An arginine-rich helix poses a double chemical problem. Each arginine ends in a positively charged group that can form salt bridges and hydrogen bonds, but it also has a hydrocarbon stem and a flat face that can lie against nonpolar side chains. A binder must accommodate both while competing with water. Such a helix dominates this site on transcription termination factor Rho from a Deltaproteobacteria bacterium, and the binder is an 84-residue helical minibinder. Every structure here, and every gain, loss or neutral effect, is a computed estimate rather than a measurement.

Target sequence: MKIDALKEEAAKHDKISNPKGMNRQELLDALGKVYDIEELQRKTRKKKTPSIRELKRRIKTLREERGTIEDPRREALLRRRIRSLRRKTRKIARSL

Starting binder: MLRRLLRLQRRFIRRPTADNLFRYLNMQDRVERAYPGDDDLDDFSDDLMAVLPTQLPSEADYRRIRRANIRLRRRLRRIVRRHQ

Modelled complex:
């Protein structure tokens, strides 16, 4: 990626000060930190600890949807999601 | 069976097709059942699930899942070595 494209990408992020004055390595480091922070914030928001009641509701909805699916591949994706949610529910219950 | 999981993961990374993805996922299910209560395998399973869509994957989804599995491969190798 050309340095000009890196500067344009960096300019989209308020957290990156003075991207026009940065060299290539400084831009890559700054963008990497911003992307890591944004990914962590996204994961934290998505992995925010929901209540056991909310998790059980999600599991019930997925089980109902799974019961109508004929495609074995889509069924397998939902089965994995349900298994993961059940594990999370048990982990939260143990920590209470 | 853990070495077979590694081989199927590599096959998916090299050729990210639906057949290769779901063979890999089916094997991961079998491994999870074979090693119940294993925290490392449970964490691996949860991180793998986190990048899977709930609908059939699009072409962009295959690229994203592939990239995630390149990052996960080092961790899976470590897990397999610990079980030898």
């Amino acid at each position: 990626m050309k340095i000009d494209a890196l500067k344009e990408e960096a300019a989209k992020h308020d957290k990156i000060s003075n991207p026009k004055g940065m060299n290539r390595q400084e831009l890559l480091d700054a963008l990497g930190k911003v992307y890591d922070i944004e990914e962590l914030q996204r994961k934290t928001r998505k992995k925010k600890t929901p209540s056991i009641r909310e998790l059980k509701r999600r599991i019930k909805t997925l089980r109902e949807e799974r019961g109508t699916i004929e495609d074995p591949r889509r069924e397998a994706l939902l089965r994995r999601r349900i298994r993961s949610l059940r594990r999370k529910t048990r982990k939260i219950a143990r920590s209470l | 069976m853990l070495r077979r999981l590694l081989r199927l993961q590599r096959r998916f990374i090299r050729r990210p097709t639906a057949d290769n993805l779901f063979r890999y996922l089916n094997m991961q299910d079998r491994v999870e059942r074979a090693y119940p209560g294993d925290d490392d395998l449970d964490d691996f399973s949860d991180d793998l699930m986190a990048v899977l869509p709930t609908q059939l994957p699009s072409e962009a989804d295959y690229r994203r899942i592939r990239r995630a599995n390149i990052r996960l491969r080092r961790r899976l190798r470590r897990i397999v070595r610990r079980h030898q």

Each mutant is made from the best design so far and compared with it. Edited residues always belong to the binder.

## Positions 32 and 55

The first mutant changes Glu32 to Asp and Gln55 to Tyr. Glu32, in helix 2, forms salt bridges with target Arg83 and Arg87, while loop residue Gln55 hydrogen-bonds to target Arg74. The mutant ranks lower and is dropped. Asp32 keeps the bridges, but Tyr55 only grazes target Arg74 and Leu77, and binder Leu52 loses its backbone hydrogen bond to target Arg81. A disturbed loop is a plausible cause, though the edits are not separated.

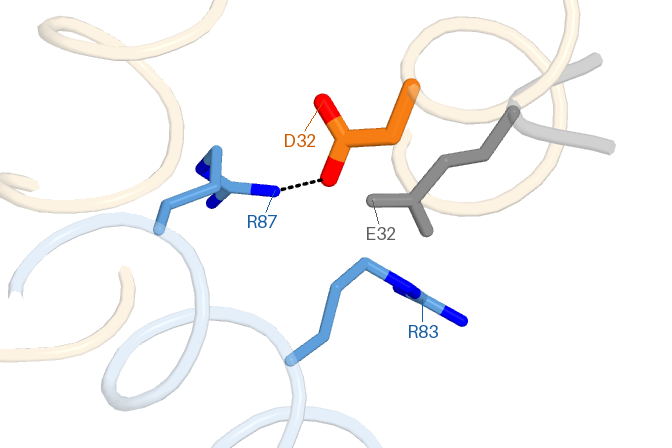
Glu32 to Asp beside target Arg83 and Arg87, with the old side chain gray, the new one orange and target residues blue. The close-ups each come from a single predicted structure, whose polar contacts are dashed; the text counts only contacts that most of the models share.

## Position 22

Phe22 to Tyr adds a hydroxyl to a helix 2 ring that rests against target Arg73 and Leu77. The edit is predicted to diminish binding, so Phe stays. Tyr22 touches the same residues, which suggests that a polar group is unwelcome between an arginine stem and a leucine.

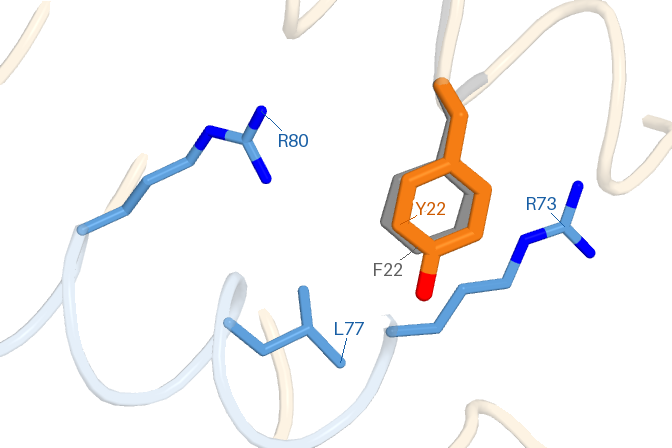
Phe22 to Tyr near target Arg73, Leu77 and Arg80, with the old binder superimposed on the new pose.

## Position 22 again

Phe22 to Leu replaces the same ring with a smaller, branched hydrocarbon. This mutant ranks far lower and is discarded. It yields no reliable binding geometry, so its contacts cannot be read. Hydrophobicity alone seems insufficient, and the broad aromatic face probably matters.

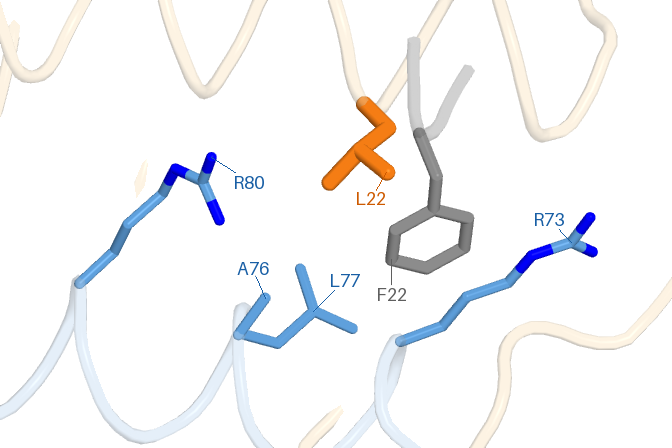
Phe22 to Leu with target Arg73, Ala76, Leu77 and Arg80.

## Positions 26 and 52

This mutant combines Asn26 to Asp with Leu52 to Val. Asn26, in helix 2, has no persistent target contact. Leu52, in a loop, leans on target Leu77 and hydrogen-bonds through its backbone to target Arg81. The pair is predicted to boost binding, and both edits are carried forward.

Asp26 forms a salt bridge with target Arg80, against which binder Asp29 now also rests. Val52 gives up the Leu77 contact but keeps the backbone bond, and binder Met49 trades its packing against target Arg81 for a backbone hydrogen bond. The added charge pairing is an attractive explanation, but neither edit is tested alone.

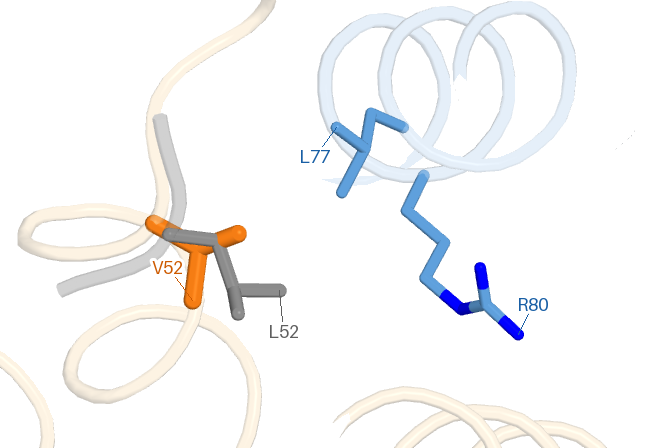
Leu52 to Val near target Leu77 and Arg80.

## Position 28

Gln28 to Lys alters a helix 2 residue with no lasting target contact. The mutant ranks higher and becomes the best design so far. Lys28 lies near the like charge of target Arg80, binder Ser45 gains a hydrogen bond to target Arg87, and binder Leu25 loses a backbone hydrogen bond to target Arg80. These contacts do not readily explain the gain, which may be indirect.

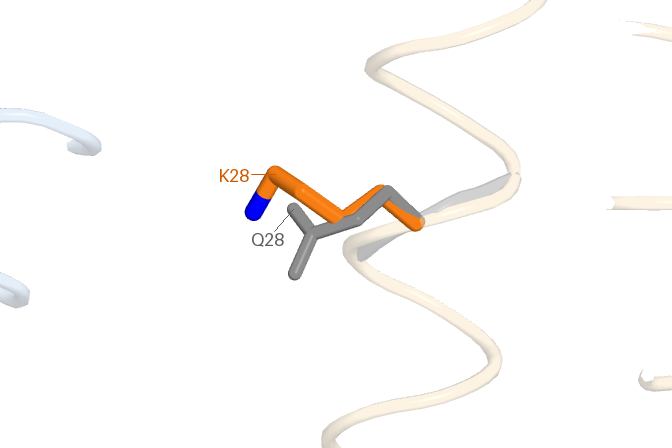
Gln28 to Lys, with the old binder superimposed on the new pose and no target residue near enough to draw.

## Position 10

Arg10 to Lys exchanges bases in helix 1, where the arginine has no regular partner on the target. The ranking is essentially unchanged, and the edit is not kept. Lys10 likewise stays free of the target and preserves the charge.

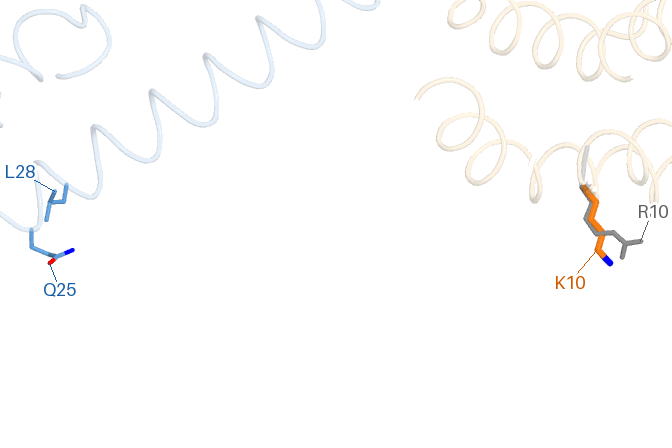
Arg10 to Lys with target Gln25 and Leu28.

## Positions 45 and 71

Ser45 to Asn accompanies Arg71 to Gly. Ser45, in helix 3, hydrogen-bonds to target Arg87. Arg71, in helix 4, lies against target Tyr35, pairs with Glu39 and sits near the like charge of Arg42. The predicted effect is neutral, and neither edit is retained. Asn45 merely brushes target Arg87, and Gly71 scarcely reaches target Gly32, Tyr35 and Asp36. The lost interactions may contribute little.

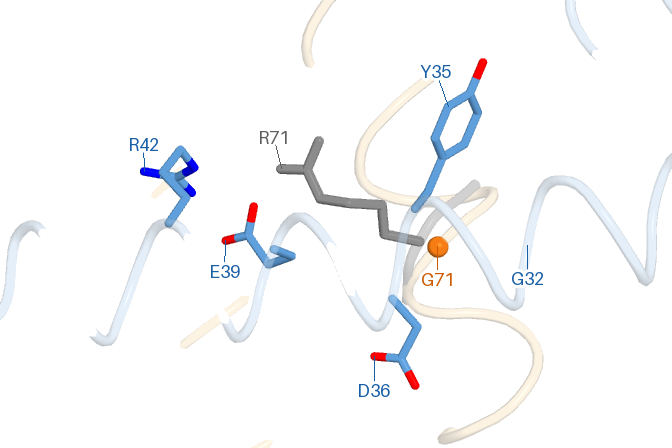
Arg71 to Gly facing target Gly32, Tyr35, Asp36, Glu39 and Arg42.

## Positions 18 and 70

Ala18 to Pro is paired with Ile70 to Leu. Ala18, in helix 2, grazes target Arg73, and Ile70, in helix 4, rests on target Tyr35. The mutant ranks about level and is set aside. Pro18 remains marginal, Leu70 loses steady contact, and binder Asp46 gains packing against target Ser84. Both edited positions appear peripheral.

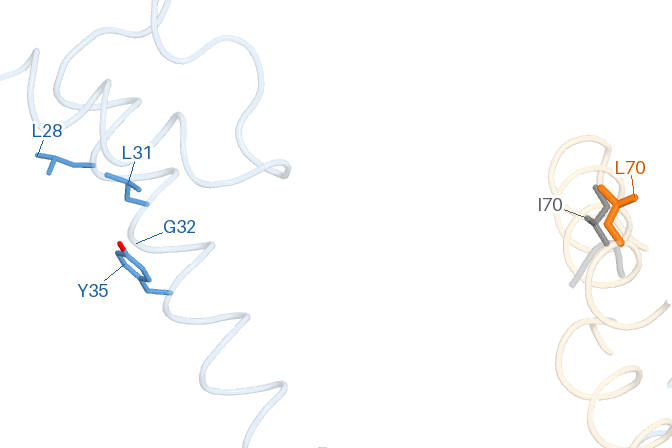
Ile70 to Leu near target Leu28, Leu31, Gly32 and Tyr35.

## Positions 16 and 49

The edits are Pro16 to Ala and Met49 to Gln. Loop residue Pro16 has no stable target contact. Met49, in helix 3, lies against target Arg80 and Ser84 and makes a backbone hydrogen bond to Arg81. Predicted binding holds steady, and the original residues stay. Ala16 remains unengaged, while Gln49 reproduces the methionine's contacts, suggesting that a flexible chain of similar length suffices.

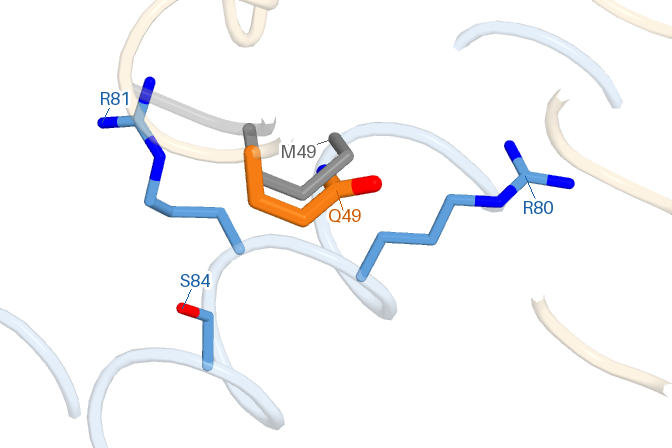
Met49 to Gln among target Arg80, Arg81 and Ser84.

## Position 52

Val52 to Glu places an acid in the loop, at a residue whose backbone hydrogen-bonds to target Arg81. The edit is predicted to diminish binding sharply and is rejected. The backbone bond survives, but Glu52 forms no salt bridge. Elsewhere in the binder, Ser45 loses its bond to target Arg87, Met49 shifts from target Arg80 to Arg81, and Lys28 nears target Arg83. An unpaired charge, where Leu and Val are both accommodated, may be costly to strip of water.

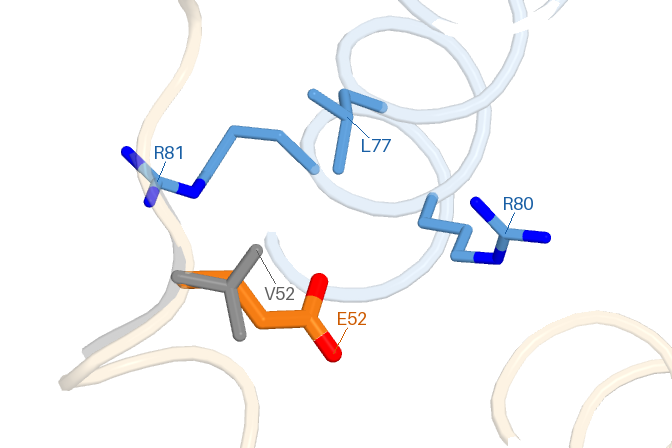
Val52 to Glu near target Leu77, Arg80 and Arg81.

## Positions 22 and 50

Phe22 to Tyr returns, now with Ala50 to Ser. Phe22 contacts target Arg73 and Leu77, and Ala50, in helix 3, skims target Arg81. The mutant ranks lower and goes no further. Ser50 stays marginal, Tyr22 loses target Leu77, and binder Leu56 loses target Arg73, although binder Asp46 settles against target Ser84. The earlier single edit makes Tyr22 the likelier cause.

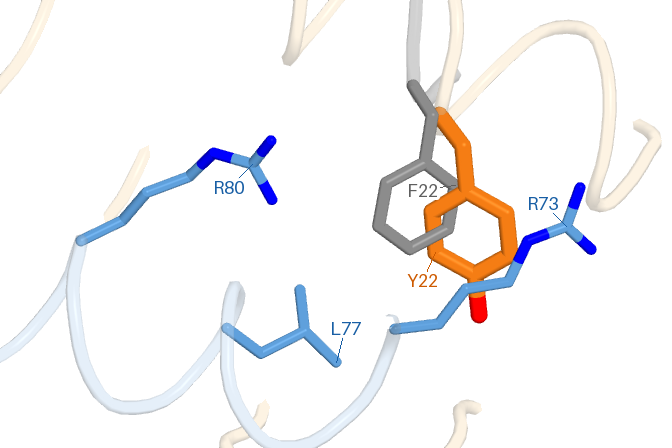
Phe22 to Tyr beside target Arg73, Leu77 and Arg80.

## Position 71

Arg71 to Gln removes the charge from a side chain that contacts target Tyr35, pairs with Glu39 and lies near Arg42. The ranking hardly moves, so Arg remains. Gln71 has only a glancing contact with target Glu39. The lost attraction may be offset by relief from repulsion, or both may be weak.

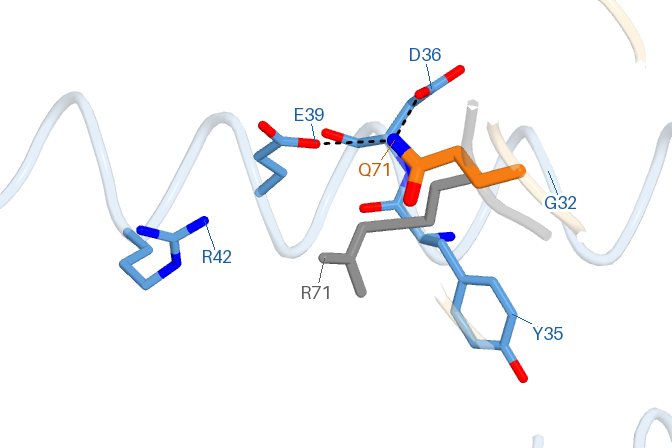
Arg71 to Gln opposite target Gly32, Tyr35, Asp36, Glu39 and Arg42.

## Position 70

Ile70 to Val shortens the side chain resting on target Tyr35. Predicted binding is much the same, and the edit is not adopted. Val70 has no consistent target contact, again implying that this packing adds little.

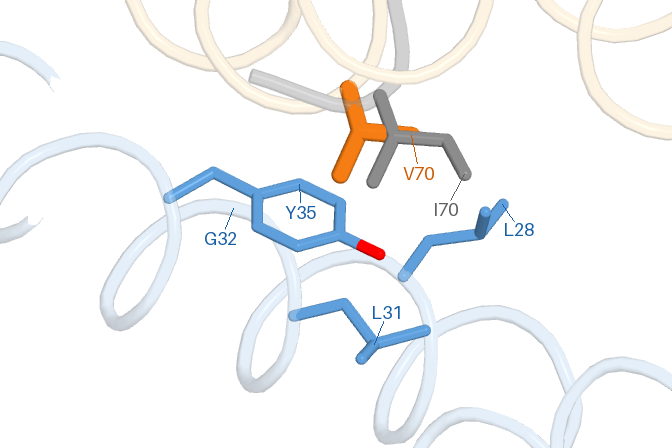
Ile70 to Val with target Leu28, Leu31, Gly32 and Tyr35.

## Positions 70 and 71

Ile70 to Val and Arg71 to Ala together trim the residues that meet target Tyr35, one of which also pairs with target Glu39. The mutant ranks alongside the best design so far without replacing it. Val70 now touches target Leu31 and Tyr35, and Ala71 touches target Tyr35 and Asp36. Smaller side chains may let the helices approach, with no net benefit.

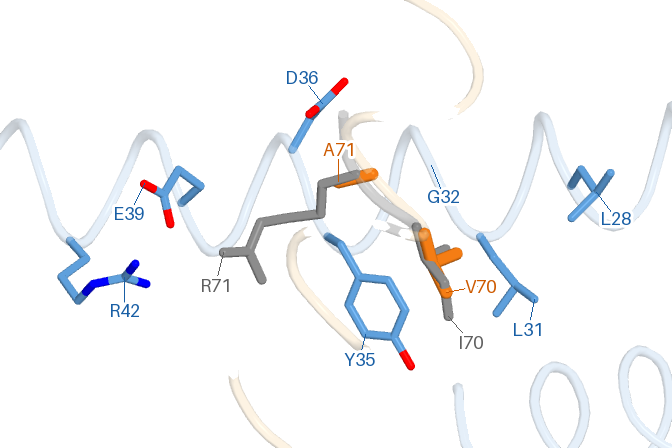
Ile70 to Val and Arg71 to Ala facing target Leu31, Tyr35, Asp36 and Glu39.

## Positions 16 and 56

Pro16 to Gly and Leu56 to Met both fall in loops. Pro16 is unengaged, whereas Leu56 nestles against target Arg73 and Arg74. No clear change in binding is predicted, and neither edit is kept. Gly16 gains no contact, and Met56 meets the same arginines, probably offering their stems an equivalent nonpolar surface.

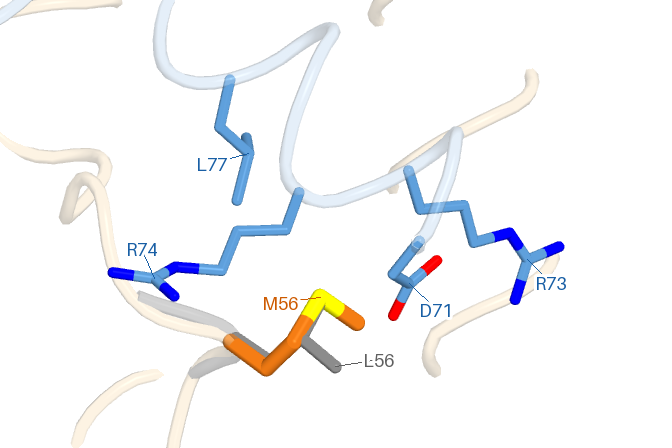
Leu56 to Met near target Asp71, Arg73, Arg74 and Leu77.

## Positions 15 and 25

Arg15 to Phe comes with Leu25 to Gln. Loop residue Arg15 has no steady partner on the target, and Leu25, in helix 2, lies against target Arg80. The mutant ranks much lower and is abandoned. Phe15 just grazes target Met1, and Gln25 still touches Arg80, so the contacts leave the drop unexplained. A polar amide may be a poor cover for the arginine stem, but an exposed Phe15 could also be responsible.

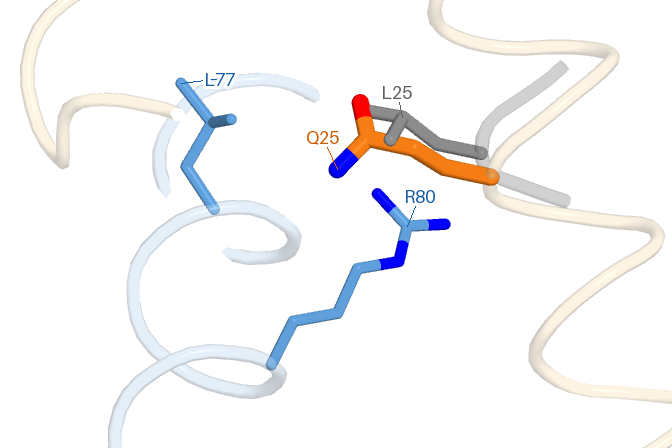
Leu25 to Gln beside target Leu77 and Arg80.

## Positions 48 and 55

Leu48 to Phe is combined with Gln55 to Gly. Leu48, in helix 3, has no sustained target contact, while Gln55 hydrogen-bonds to target Arg74. The pair is predicted to diminish binding and is not retained. Phe48 stays off the target, and Gly55 loses the hydrogen bond. Binder Thr54 and Leu56 lose their packing against target Arg81 and Arg73, respectively, and binder Lys28 moves away from target Arg80. Glycine may loosen the loop, though Phe48 could also disturb the fold.

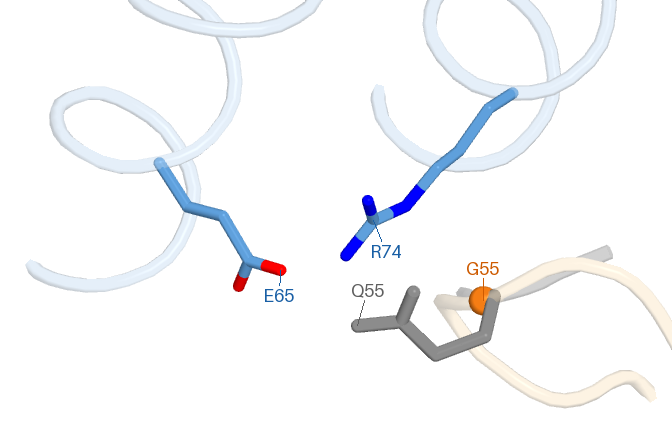
Gln55 to Gly with target Glu65 and Arg74.

## Position 66

Arg66 to His changes a helix 4 residue that lightly touches target Met1. The mutant ranks about the same and is not carried forward. His66 is equally marginal. Binder Arg67 gains contact with target Tyr35 and a salt bridge to Glu38, and binder Arg71 meets target Asp36, yet these additions seem to count for little.

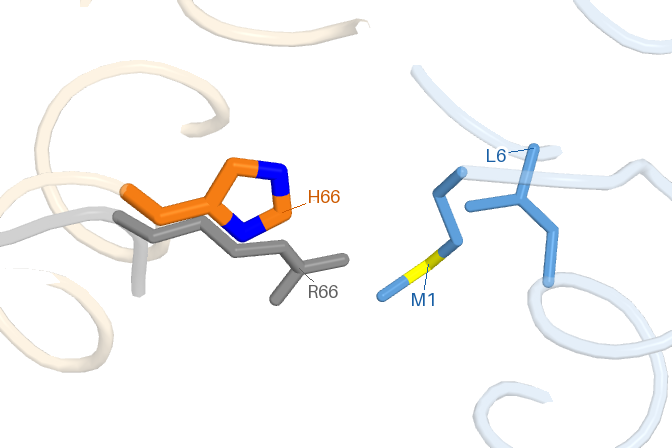
Arg66 to His near target Met1 and Leu6.

## What the target asks of a binder

The best design overall carries Asn26 to Asp, Gln28 to Lys and Leu52 to Val. It ranks far higher than the starting binder, and its interface is predicted with confidence.

Final binder: MLRRLLRLQRRFIRRPTADNLFRYLDMKDRVERAYPGDDDLDDFSDDLMAVVPTQLPSEADYRRIRRANIRLRRRLRRIVRRHQ

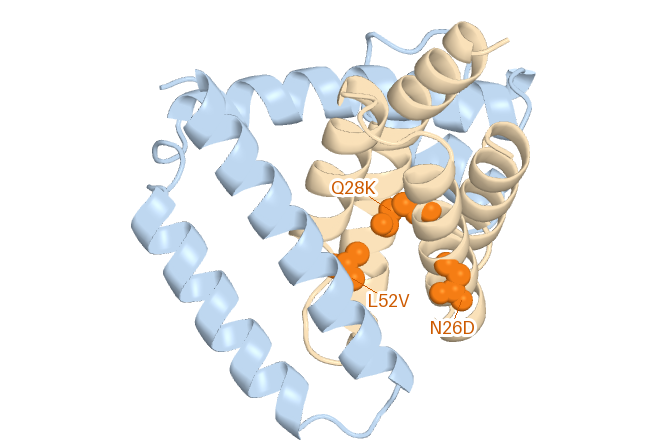
The final complex, with the target pale blue, the binder pale orange and side chains that differ from the start as orange spheres.

The predictions favor a binder that meets both the charged tips and the stems of the target's arginines. In the model, binder Asp19 pairs with target Arg73, Asp26 with Arg80, Asp29 with Arg79 and Arg80, Glu32 with Arg83 and Arg87, Asp42 and Asp46 with Arg87, and Asp43 with Lys91. Most of these acids are never varied, so their individual worth is unknown. Binder Lys28 is also favored, for reasons that remain unclear.

Among the nonpolar contacts, the clearest preference is for Phe at binder position 22, against target Arg73 and Leu77. Position 52 suits a nonpolar residue such as Val, position 56 accepts Leu or Met, and position 49 accepts Met or Gln. Leu25 and the hydrogen-bonding Gln55 are prudent to keep, although the evidence comes only from paired edits. Binder positions 10, 16, 66, 70 and 71 tolerate the substitutions tried.

The predictions argue against Tyr or Leu at binder position 22 and against Glu at 52. Even on so basic a surface, an added acid appears useful only where it can reach a positive partner.